The starting design is a 69-residue minibinder whose two helices lie across a mostly helical face of an archaeal Pcc1-like subunit of the KEOPS complex. All structures and binding outcomes here are computed predictions, and none has been measured.

Target: MKLREQVEVKLPTQKAAKAIFSAINPEKRSLITERSRITQITLQKTKVMIEIEAEDLTALRASTDSKLRWLHTLSSCLSTLKELRSKE

Starting binder: SRLISEEEKEQEMQGALRVVRRFLRIEFADNPGLFSPGEQRRIMREEEAEMRRIVREMLAQIDADLAAQ

Predicted complex (target, then binder):
């Protein structure tokens, strides 16, 4: 039996969501460990979603934490770029 | 539960760095002329360093969680 979880981030615009999706999508099917993998990455308007399967709760938590950090880091990076743009 | 191998940790780190680099290249291409080449390099270095720190912390936390089981 496999465990499944989805993590997501909602972005302010469709353009931002597409950029984050495009950055992550080539990593679909990547293994995080032997016990977990990404099964799907989806772009839906202003949301980016990552579905993860894992063999156990420890692997699931580790994997969802990892991909949630990816999403939050990219969202933060976008905010930093917007800050730098407005200083011009 | 089996510990995360050093190879698995390295693969995770390299994946995260690929992702942040790809994101920044997309943003720079979508906004040509907004940042000079020097600024683009500086931003790339800073964001890579931040992602590396985040992943290192995450991997250390996973090790700690597995050791506590």
């Amino acid at each position: 039996m496999k465990l499944r979880e989805q993590v997501e981030v909602k972005l302010p615009t469709q353009k931002a969501a597409k950029a984050i999706f495009s950055a992550i999508n080539p990593e679909k099917r990547s293994l995080i460990t032997e016990r977990s993998r990404i099964t799907q990455i989806t772009l839906q308007k202003t949301k980016v979603m990552i579905e993860i399967e894992a063999e156990d709760l420890t692997a699931l938590r580790a994997s969802t934490d990892s991909k949630l950090r990816w999403l939050h880091t990219l969202s933060s990076c976008l905010s930093t770029l917007k800050e730098l743009r407005s200083k011009e | 539960s089996r510990l995360i191998s050093e190879e698995e940790k390295e693969q995770e780190m390299q994946g995260a760095l690929r992702v942040v680099r790809r994101f920044l290249r997309i943003e720079f291409a979508d906004n040509p002329g907004l940042f000079s080449p020097g600024e683009q390099r500086r931003i790339m270095r800073e964001e890579e360093a931040e992602m590396r720190r985040i992943v290192r912390e995450m991997l250390a936390q996973i090790d700690a969680d597995l050791a506590a089981q």

Binder helix 1 sets V19 and F23 into a hydrophobic patch that includes target A23, W70 and L74, flanked by salt bridges to target E27 and K67. The connecting loop meets target L84 and R85, and helix 2 runs back past target T73, R69 and A62.

## Trial 1

Is predicted binding enhanced by S1→N and A16→G? S1, at the binder's tip, grazes target T58, while A16 in helix 1 rests against target W70.

Yes, it is enhanced, and this variant becomes the current lead. N1 has no lasting contact and G16 only brushes W70, but binder R2 and E8 now engage target R35, and binder I4 meets T58. The N-terminal end may be seating better, though neither mutation can be credited alone.

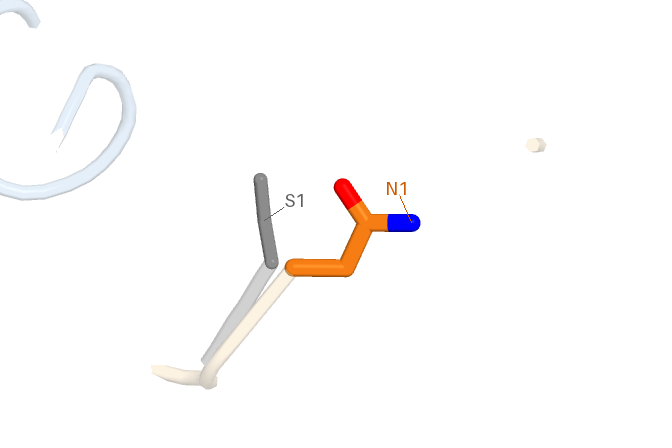
S1→N, with the old binder laid onto the new pose; old side chains are gray, new ones orange and target residues blue, though none is near enough to draw here. Here and below, any dashes link polar atoms that lie close in one sampled model; the text follows the consensus of the predictions, so the two can differ.

## Trial 2

What happens to binding with E12→N and R22→Q, both in helix 1? E12 bonds with target S66 and K67. R22 pairs with target E27, lies against P26 and hydrogen-bonds to the A23 backbone.

Predicted binding gets weaker. N12 keeps S66 and Q22 still touches A23, but both salt bridges vanish, a plausible cost of replacing charges with neutral amides.

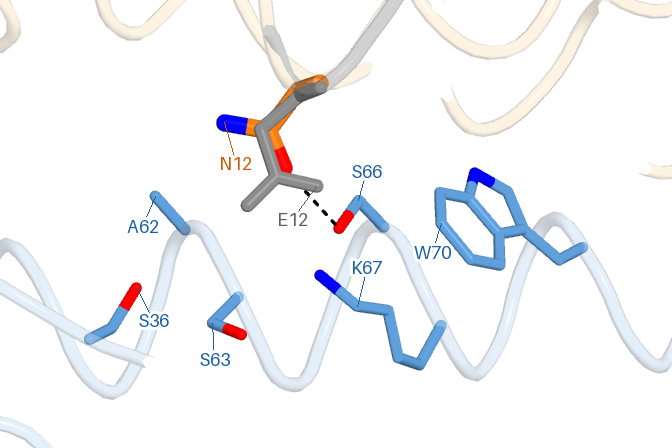
E12→N near target S66, K67 and W70.

## Trial 3

Is the interaction likely to be reinforced by R18→K and R22→I? Both helix 1 arginines form salt bridges with target E27.

No, it is predicted to be severely undermined. K18 retains its bridge, while I22 touches only target A23, and the binder's N-terminal end loses contacts with target R35 and T58. Losing R22's polar bonds probably contributes.

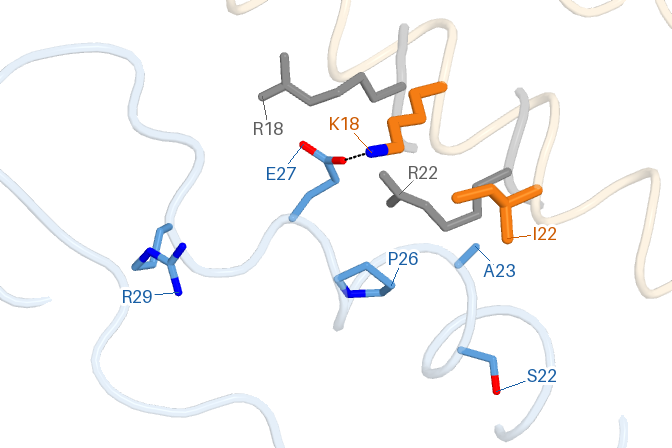
R18→K and R22→I near target A23, P26, E27 and R29.

## Trial 4

Is binding impaired by R22→M and F23→E? In helix 1, R22 pairs with target E27, and F23 nestles among target A19, I20, A23, L74, C77 and L78.

Yes, modelled binding is greatly impaired. The binder adopts another pose, with M22 against target E5 and V7 and its E23 backbone bonded to target Q6. The hydrophobic pocket likely disfavors a buried carboxylate.

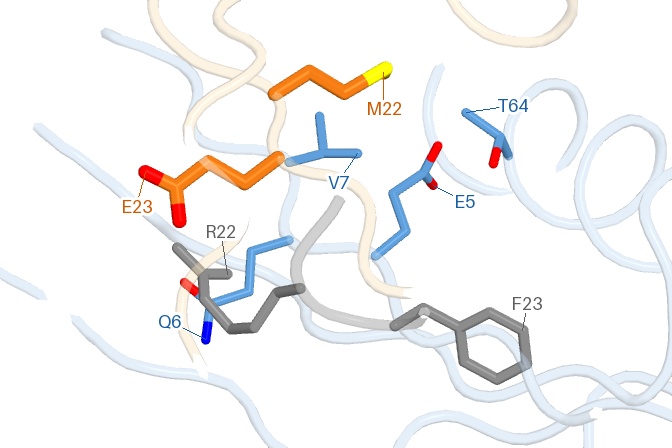
R22→M and F23→E near target E5, Q6 and V7, with the old binder laid onto the new pose.

## Trial 5

Would you say L3→R and D65→N push affinity up or down? L3, in the opening loop, has a backbone hydrogen bond with target R35, and binder D65 in helix 2 pairs with target R61.

Down, by the prediction. R3 hardly reaches R35, and N65 has no stable partner. The lost salt bridge and the extra positive charge near R35 could each contribute.

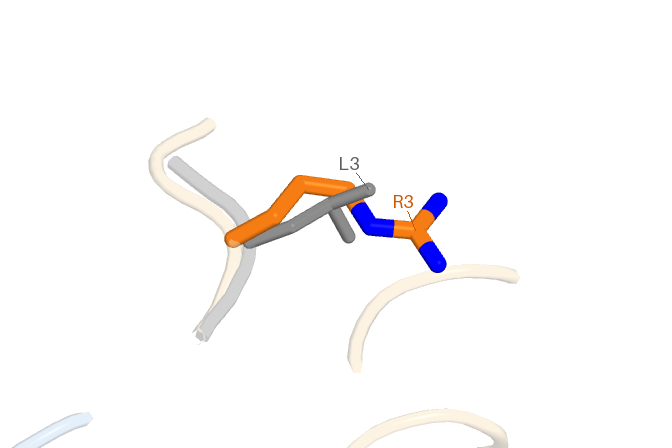
L3→R, with the old binder laid onto the new pose and no target residue near enough to draw.

## Trial 6

Do G15→A and I54→G hurt binding? G15 in helix 1 skims target E27 and W70, while I54 in helix 2 leans on target R69.

No, predicted binding is essentially unchanged, and the current lead stays. A15 settles against W70, and G54 makes a backbone hydrogen bond with R69. Packing lost elsewhere may offset these gains.

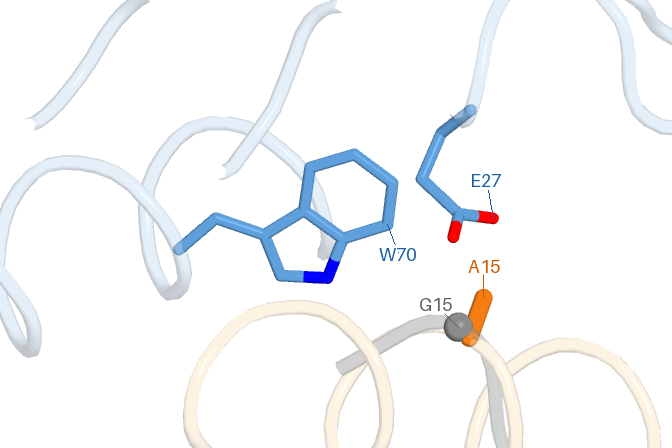
G15→A beside target E27 and W70.

## Trial 7

Is binding enhanced by the variant with F23→R and L24→F? In helix 1, F23 fills the pocket around target I20 and L74, and L24 touches target C77 and L81.

No, computed binding is sharply diminished, and no reliable pose emerges. A charge in the pocket and extra bulk beside it are both plausible causes.

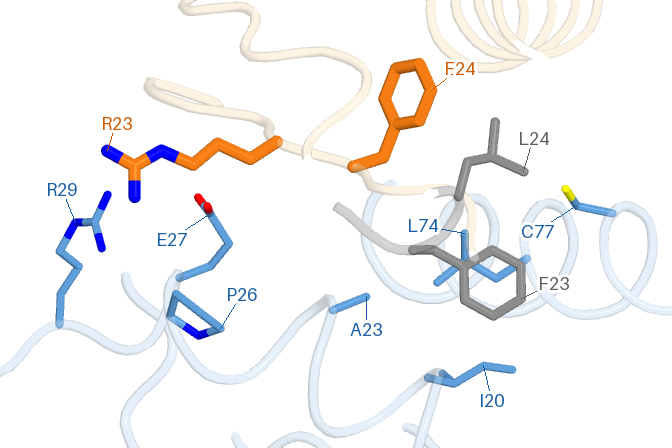
F23→R and L24→F laid onto the earlier pose, near target I20, A23, L74 and C77.

## Trial 8

What happens to binding if we go with I54→G and M58→A? Both helix 2 residues contact target R69, and M58 also covers target D65 and S66.

Predicted binding improves, and both mutations join the current lead. G54 makes a backbone hydrogen bond with R69, A58 touches target D65, and binder L59 reaches target A62. Smaller side chains may let the helix settle closer. I54→G brings no gain alongside G15→A, which points to M58→A or the combination.

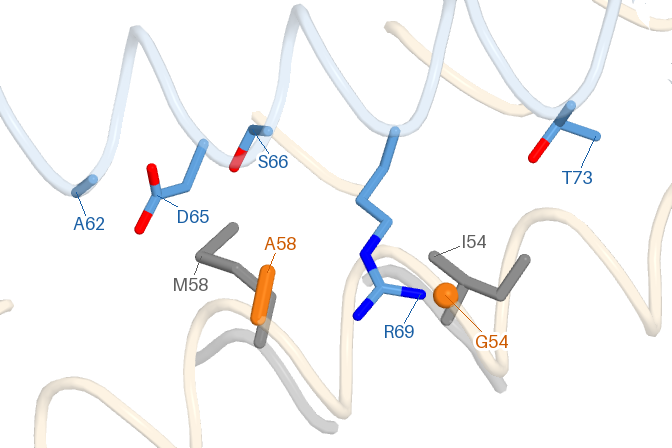
I54→G and M58→A facing target D65, S66, R69 and T73.

## Trial 9

Are G16→A and F35→I likely to reinforce the interaction? G16 in helix 1 brushes target W70, and F35 in the connecting loop covers target L81 and L84.

No, the prediction is that they undermine it. A16 regains W70, but binder E12 loses its backbone hydrogen bond there, and I35 scarcely reaches the leucines. Isoleucine may lack the ring's reach, and the restored methyl may shift helix 1.

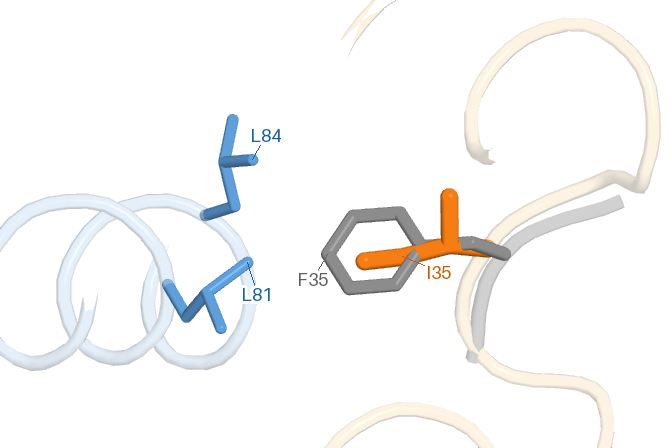
F35→I beside target L81 and L84.

## Trial 10

Is binding impaired by E12→K and L59→Y? E12 in helix 1 pairs with target K67 and contacts S66 and W70. L59 in helix 2 rests on target A62.

Yes, it is predicted to be impaired. Both new side chains make only glancing contact. Reversing the charge probably turns attraction to K67 into repulsion, and tyrosine may fit less well than leucine.

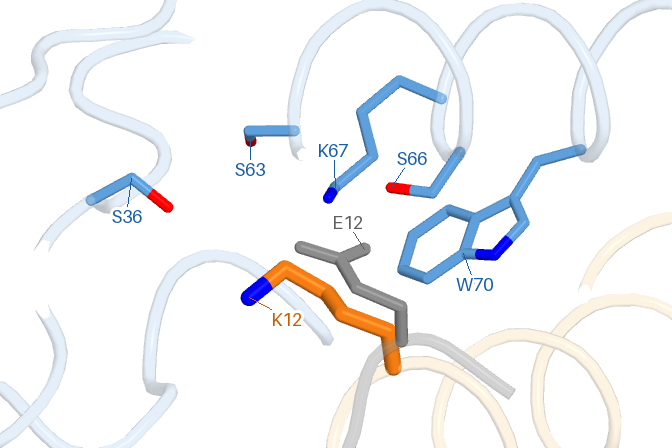
E12→K near target S66, K67 and W70.

## Trial 11

Do E8→F and R22→Q move affinity up or down? These helix 1 residues form salt bridges with target R35 and E27, respectively.

Neither direction, the prediction suggests, so neither is kept. Both bridges go, but F8 lies against target E34, A59, A62 and S63, and binder S5 and Q11 gain hydrogen bonds. These new contacts may compensate.

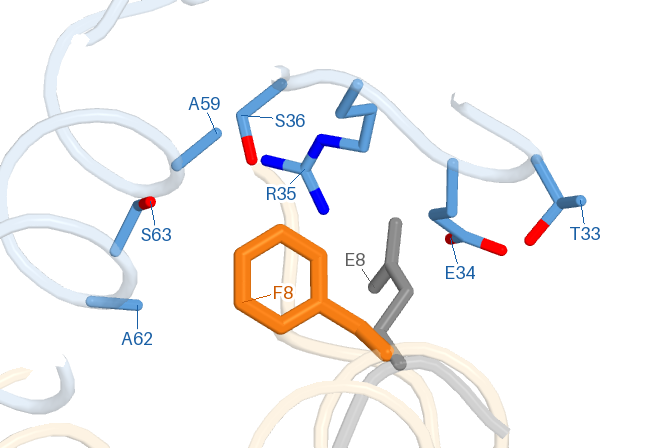
E8→F among target E34, R35, A59, A62 and S63.

## Trial 12

Do L34→F and A58→D hurt binding? L34 in the connecting loop meets target R85, and A58 in helix 2 meets target D65.

No, modelled binding is about the same, and the current lead stands. F34 adds contact with target E88. D58 pairs with target R69 as binder E57 lets go of it, so one salt bridge may simply replace another.

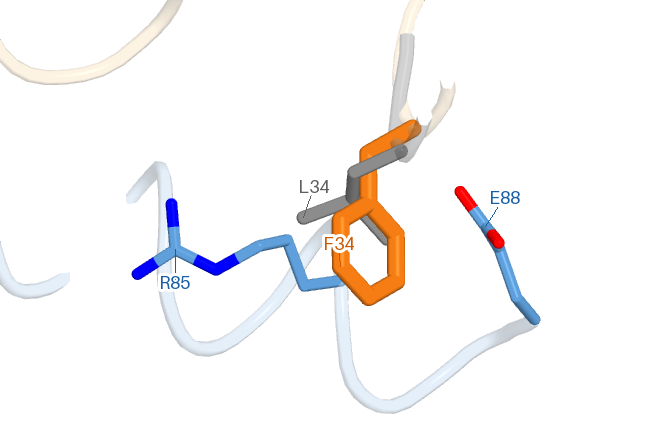
L34→F beside target R85 and E88.

## Trial 13

Is binding enhanced by R2→D and V55→Y? R2 in the opening loop lies against target R35 despite their like charges, and has a backbone hydrogen bond with it. V55 in helix 2 skims target S66, R69 and W70.

No, predicted binding is greatly diminished. D2 keeps only the backbone bond, forming no salt bridge. Y55 presses on S66 while binder E12's contacts rearrange, so the large ring may disturb the fit.

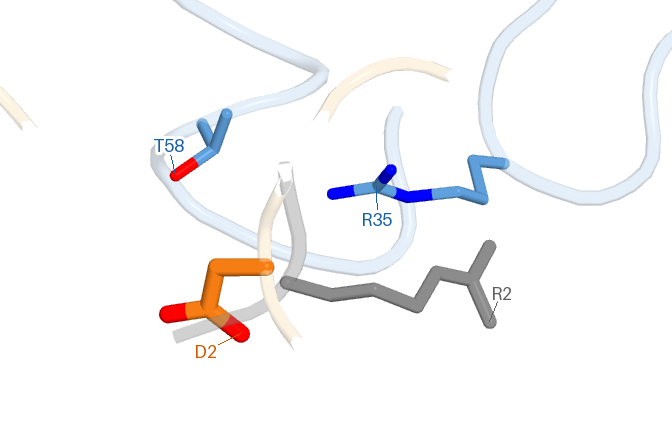
R2→D near target R35 and T58.

## Trial 14

What happens to binding with L24→I and L66→F? L24 in helix 1 touches target C77, while L66, late in helix 2, grazes target T58.

Computed binding gets much weaker, with no dependable pose. The old contacts are modest and do not explain so large a drop.

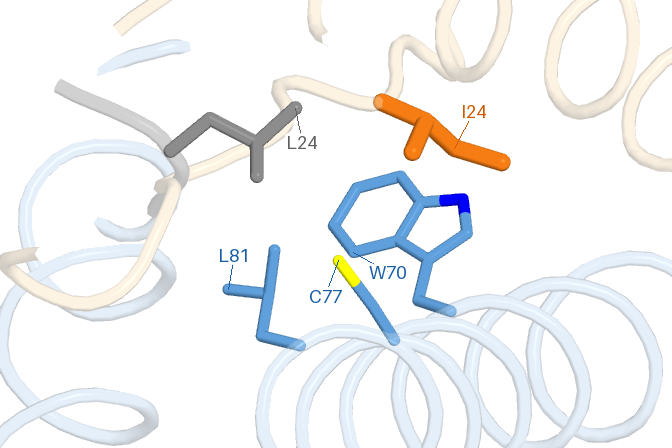
L24→I laid onto the earlier pose, near target W70, C77 and L81.

## Trial 15

Is the interaction likely to be reinforced by V19→W and I26→W? In helix 1, V19 sits among target A23, I24, E27, W70 and L74, and I26 touches target S22.

No, it is expected to be badly undermined. W26 still meets S22, but W19 reaches target L31, I38, I41 and I50, abandoning A23, E27 and L74. Tryptophan is probably too large for the site valine fills.

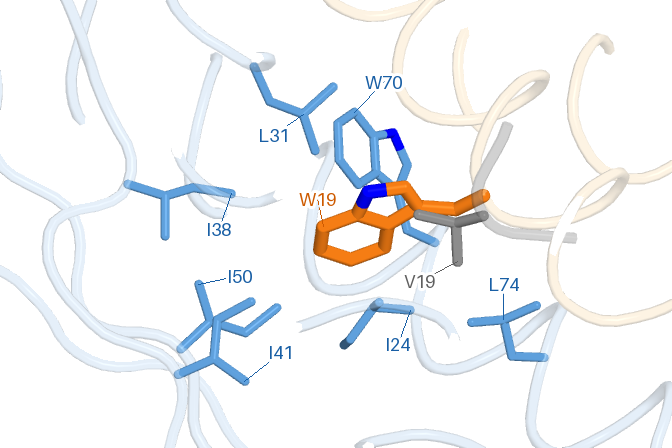
V19→W among target I24, L31, I38, I41, I50 and W70.

## Trial 16

Is binding impaired by Q11→R and G54→R? Q11 in helix 1 rests on target I32, and G54 in helix 2 has its backbone bond with target R69.

Yes, predicted binding suffers. R11 only skims the target loop around I32, and R54 trades the backbone bond for contact with target T73. Either loss may matter, as may a new positive charge near R69.

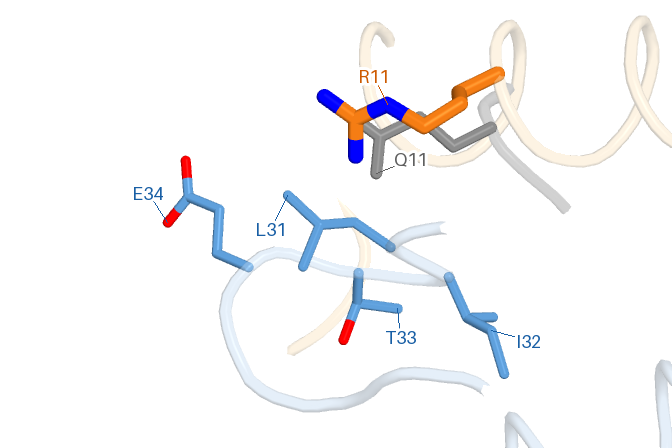
Q11→R beside target L31, I32, T33 and E34.

## Trial 17

Would you expect F35→S and E57→D to push affinity up or down? F35 in the connecting loop covers target L81 and L84, and E57 in helix 2 pairs with target R69.

Far down, as modelled, and the binder cannot be placed with confidence. Serine presumably leaves the leucines uncovered, while the shorter aspartate may struggle to reach R69.

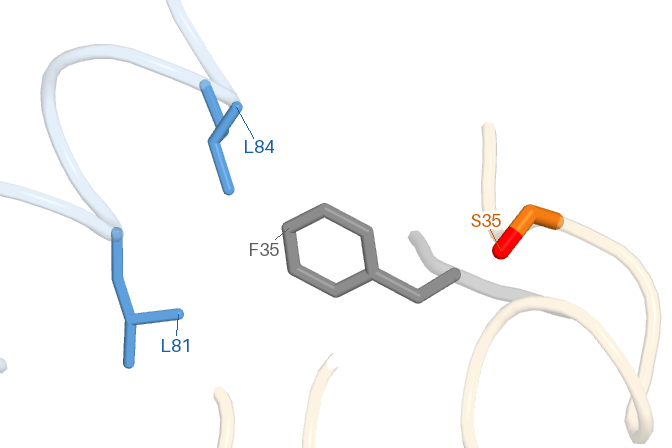
F35→S laid onto the earlier pose, beside target L81 and L84.

## Trial 18

Do F35→K and L59→F hurt binding? Loop residue F35 lies over target L81 and L84, and L59 in helix 2 meets target A62.

Yes, they hurt predicted binding badly. The pose changes, leaving K35 without a consistent partner and F59 against target L57, L60, R61 and T64. Lysine is likely a poor substitute for a ring on that hydrophobic patch.

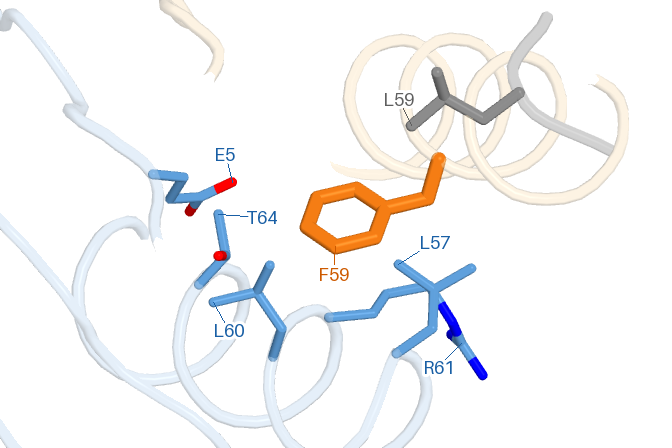
L59→F near target L57, L60, R61 and T64, with the old binder laid onto the new pose.

## Trial 19

Is binding enhanced by Q11→H and V55→Y? Q11 in helix 1 touches target I32, and V55 in helix 2 lightly contacts target S66, R69 and W70.

No, computed binding is steeply diminished, with no trustworthy pose to explain why. Both variants carrying V55→Y fare far worse, which casts suspicion on the tyrosine without isolating it.

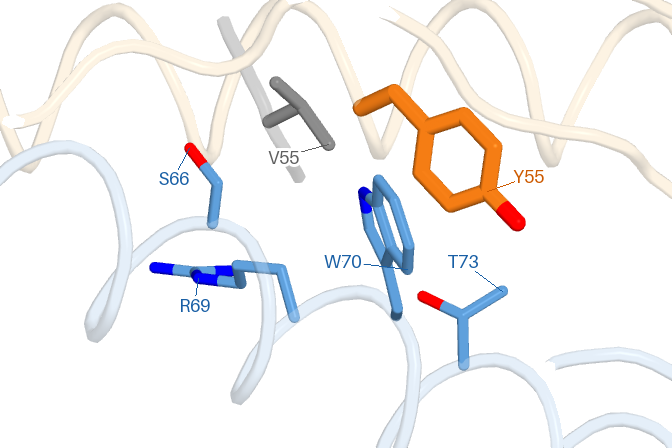
V55→Y laid onto the earlier pose, near target S66, R69, W70 and T73.

## What does this target want from a binder?

The best design comes from trial 8 and carries S1→N, A16→G, I54→G and M58→A. It has a confidently modelled interface and is predicted to bind far better than the start.

Final binder: NRLISEEEKEQEMQGGLRVVRRFLRIEFADNPGLFSPGEQRRIMREEEAEMRRGVREALAQIDADLAAQ

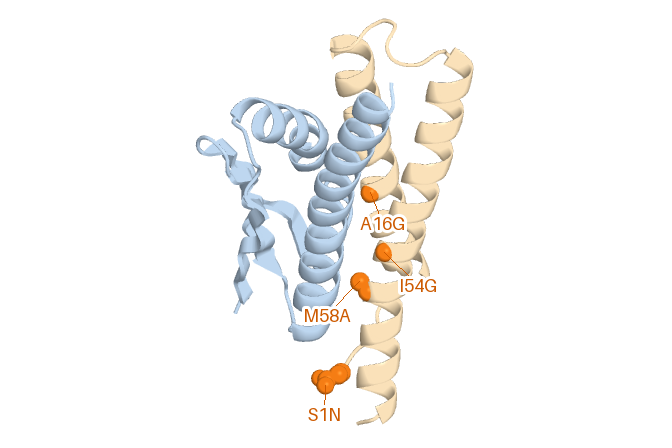
The final complex, with the target pale blue, the binder pale orange and side chains that differ from the start as orange spheres.

Because mutations come in pairs, each position's preference is an inference. The predictions favor a closely fitted hydrophobic center, with compact binder V19 by target W70, aromatic F23 in the pocket around target L74, and L24 by target C77. In the connecting loop, they favor the F35 ring over target L81 and L84.

Around that center, they favor acidic binder residues at 12, 57 and 65, facing target K67, R69 and R61, and arginines at 18 and 22, facing target E27. They also favor small residues at binder positions 16, 54 and 58, and an opening loop held against target R35. Binder positions 8, 15 and 34 appear more tolerant, and 58 can also take aspartate.

The predictions argue against charge at binder position 23, polar replacements at 35, a positive charge at 12, large rings at 19, 55 or 59, and giving up salt bridges without new contacts in return.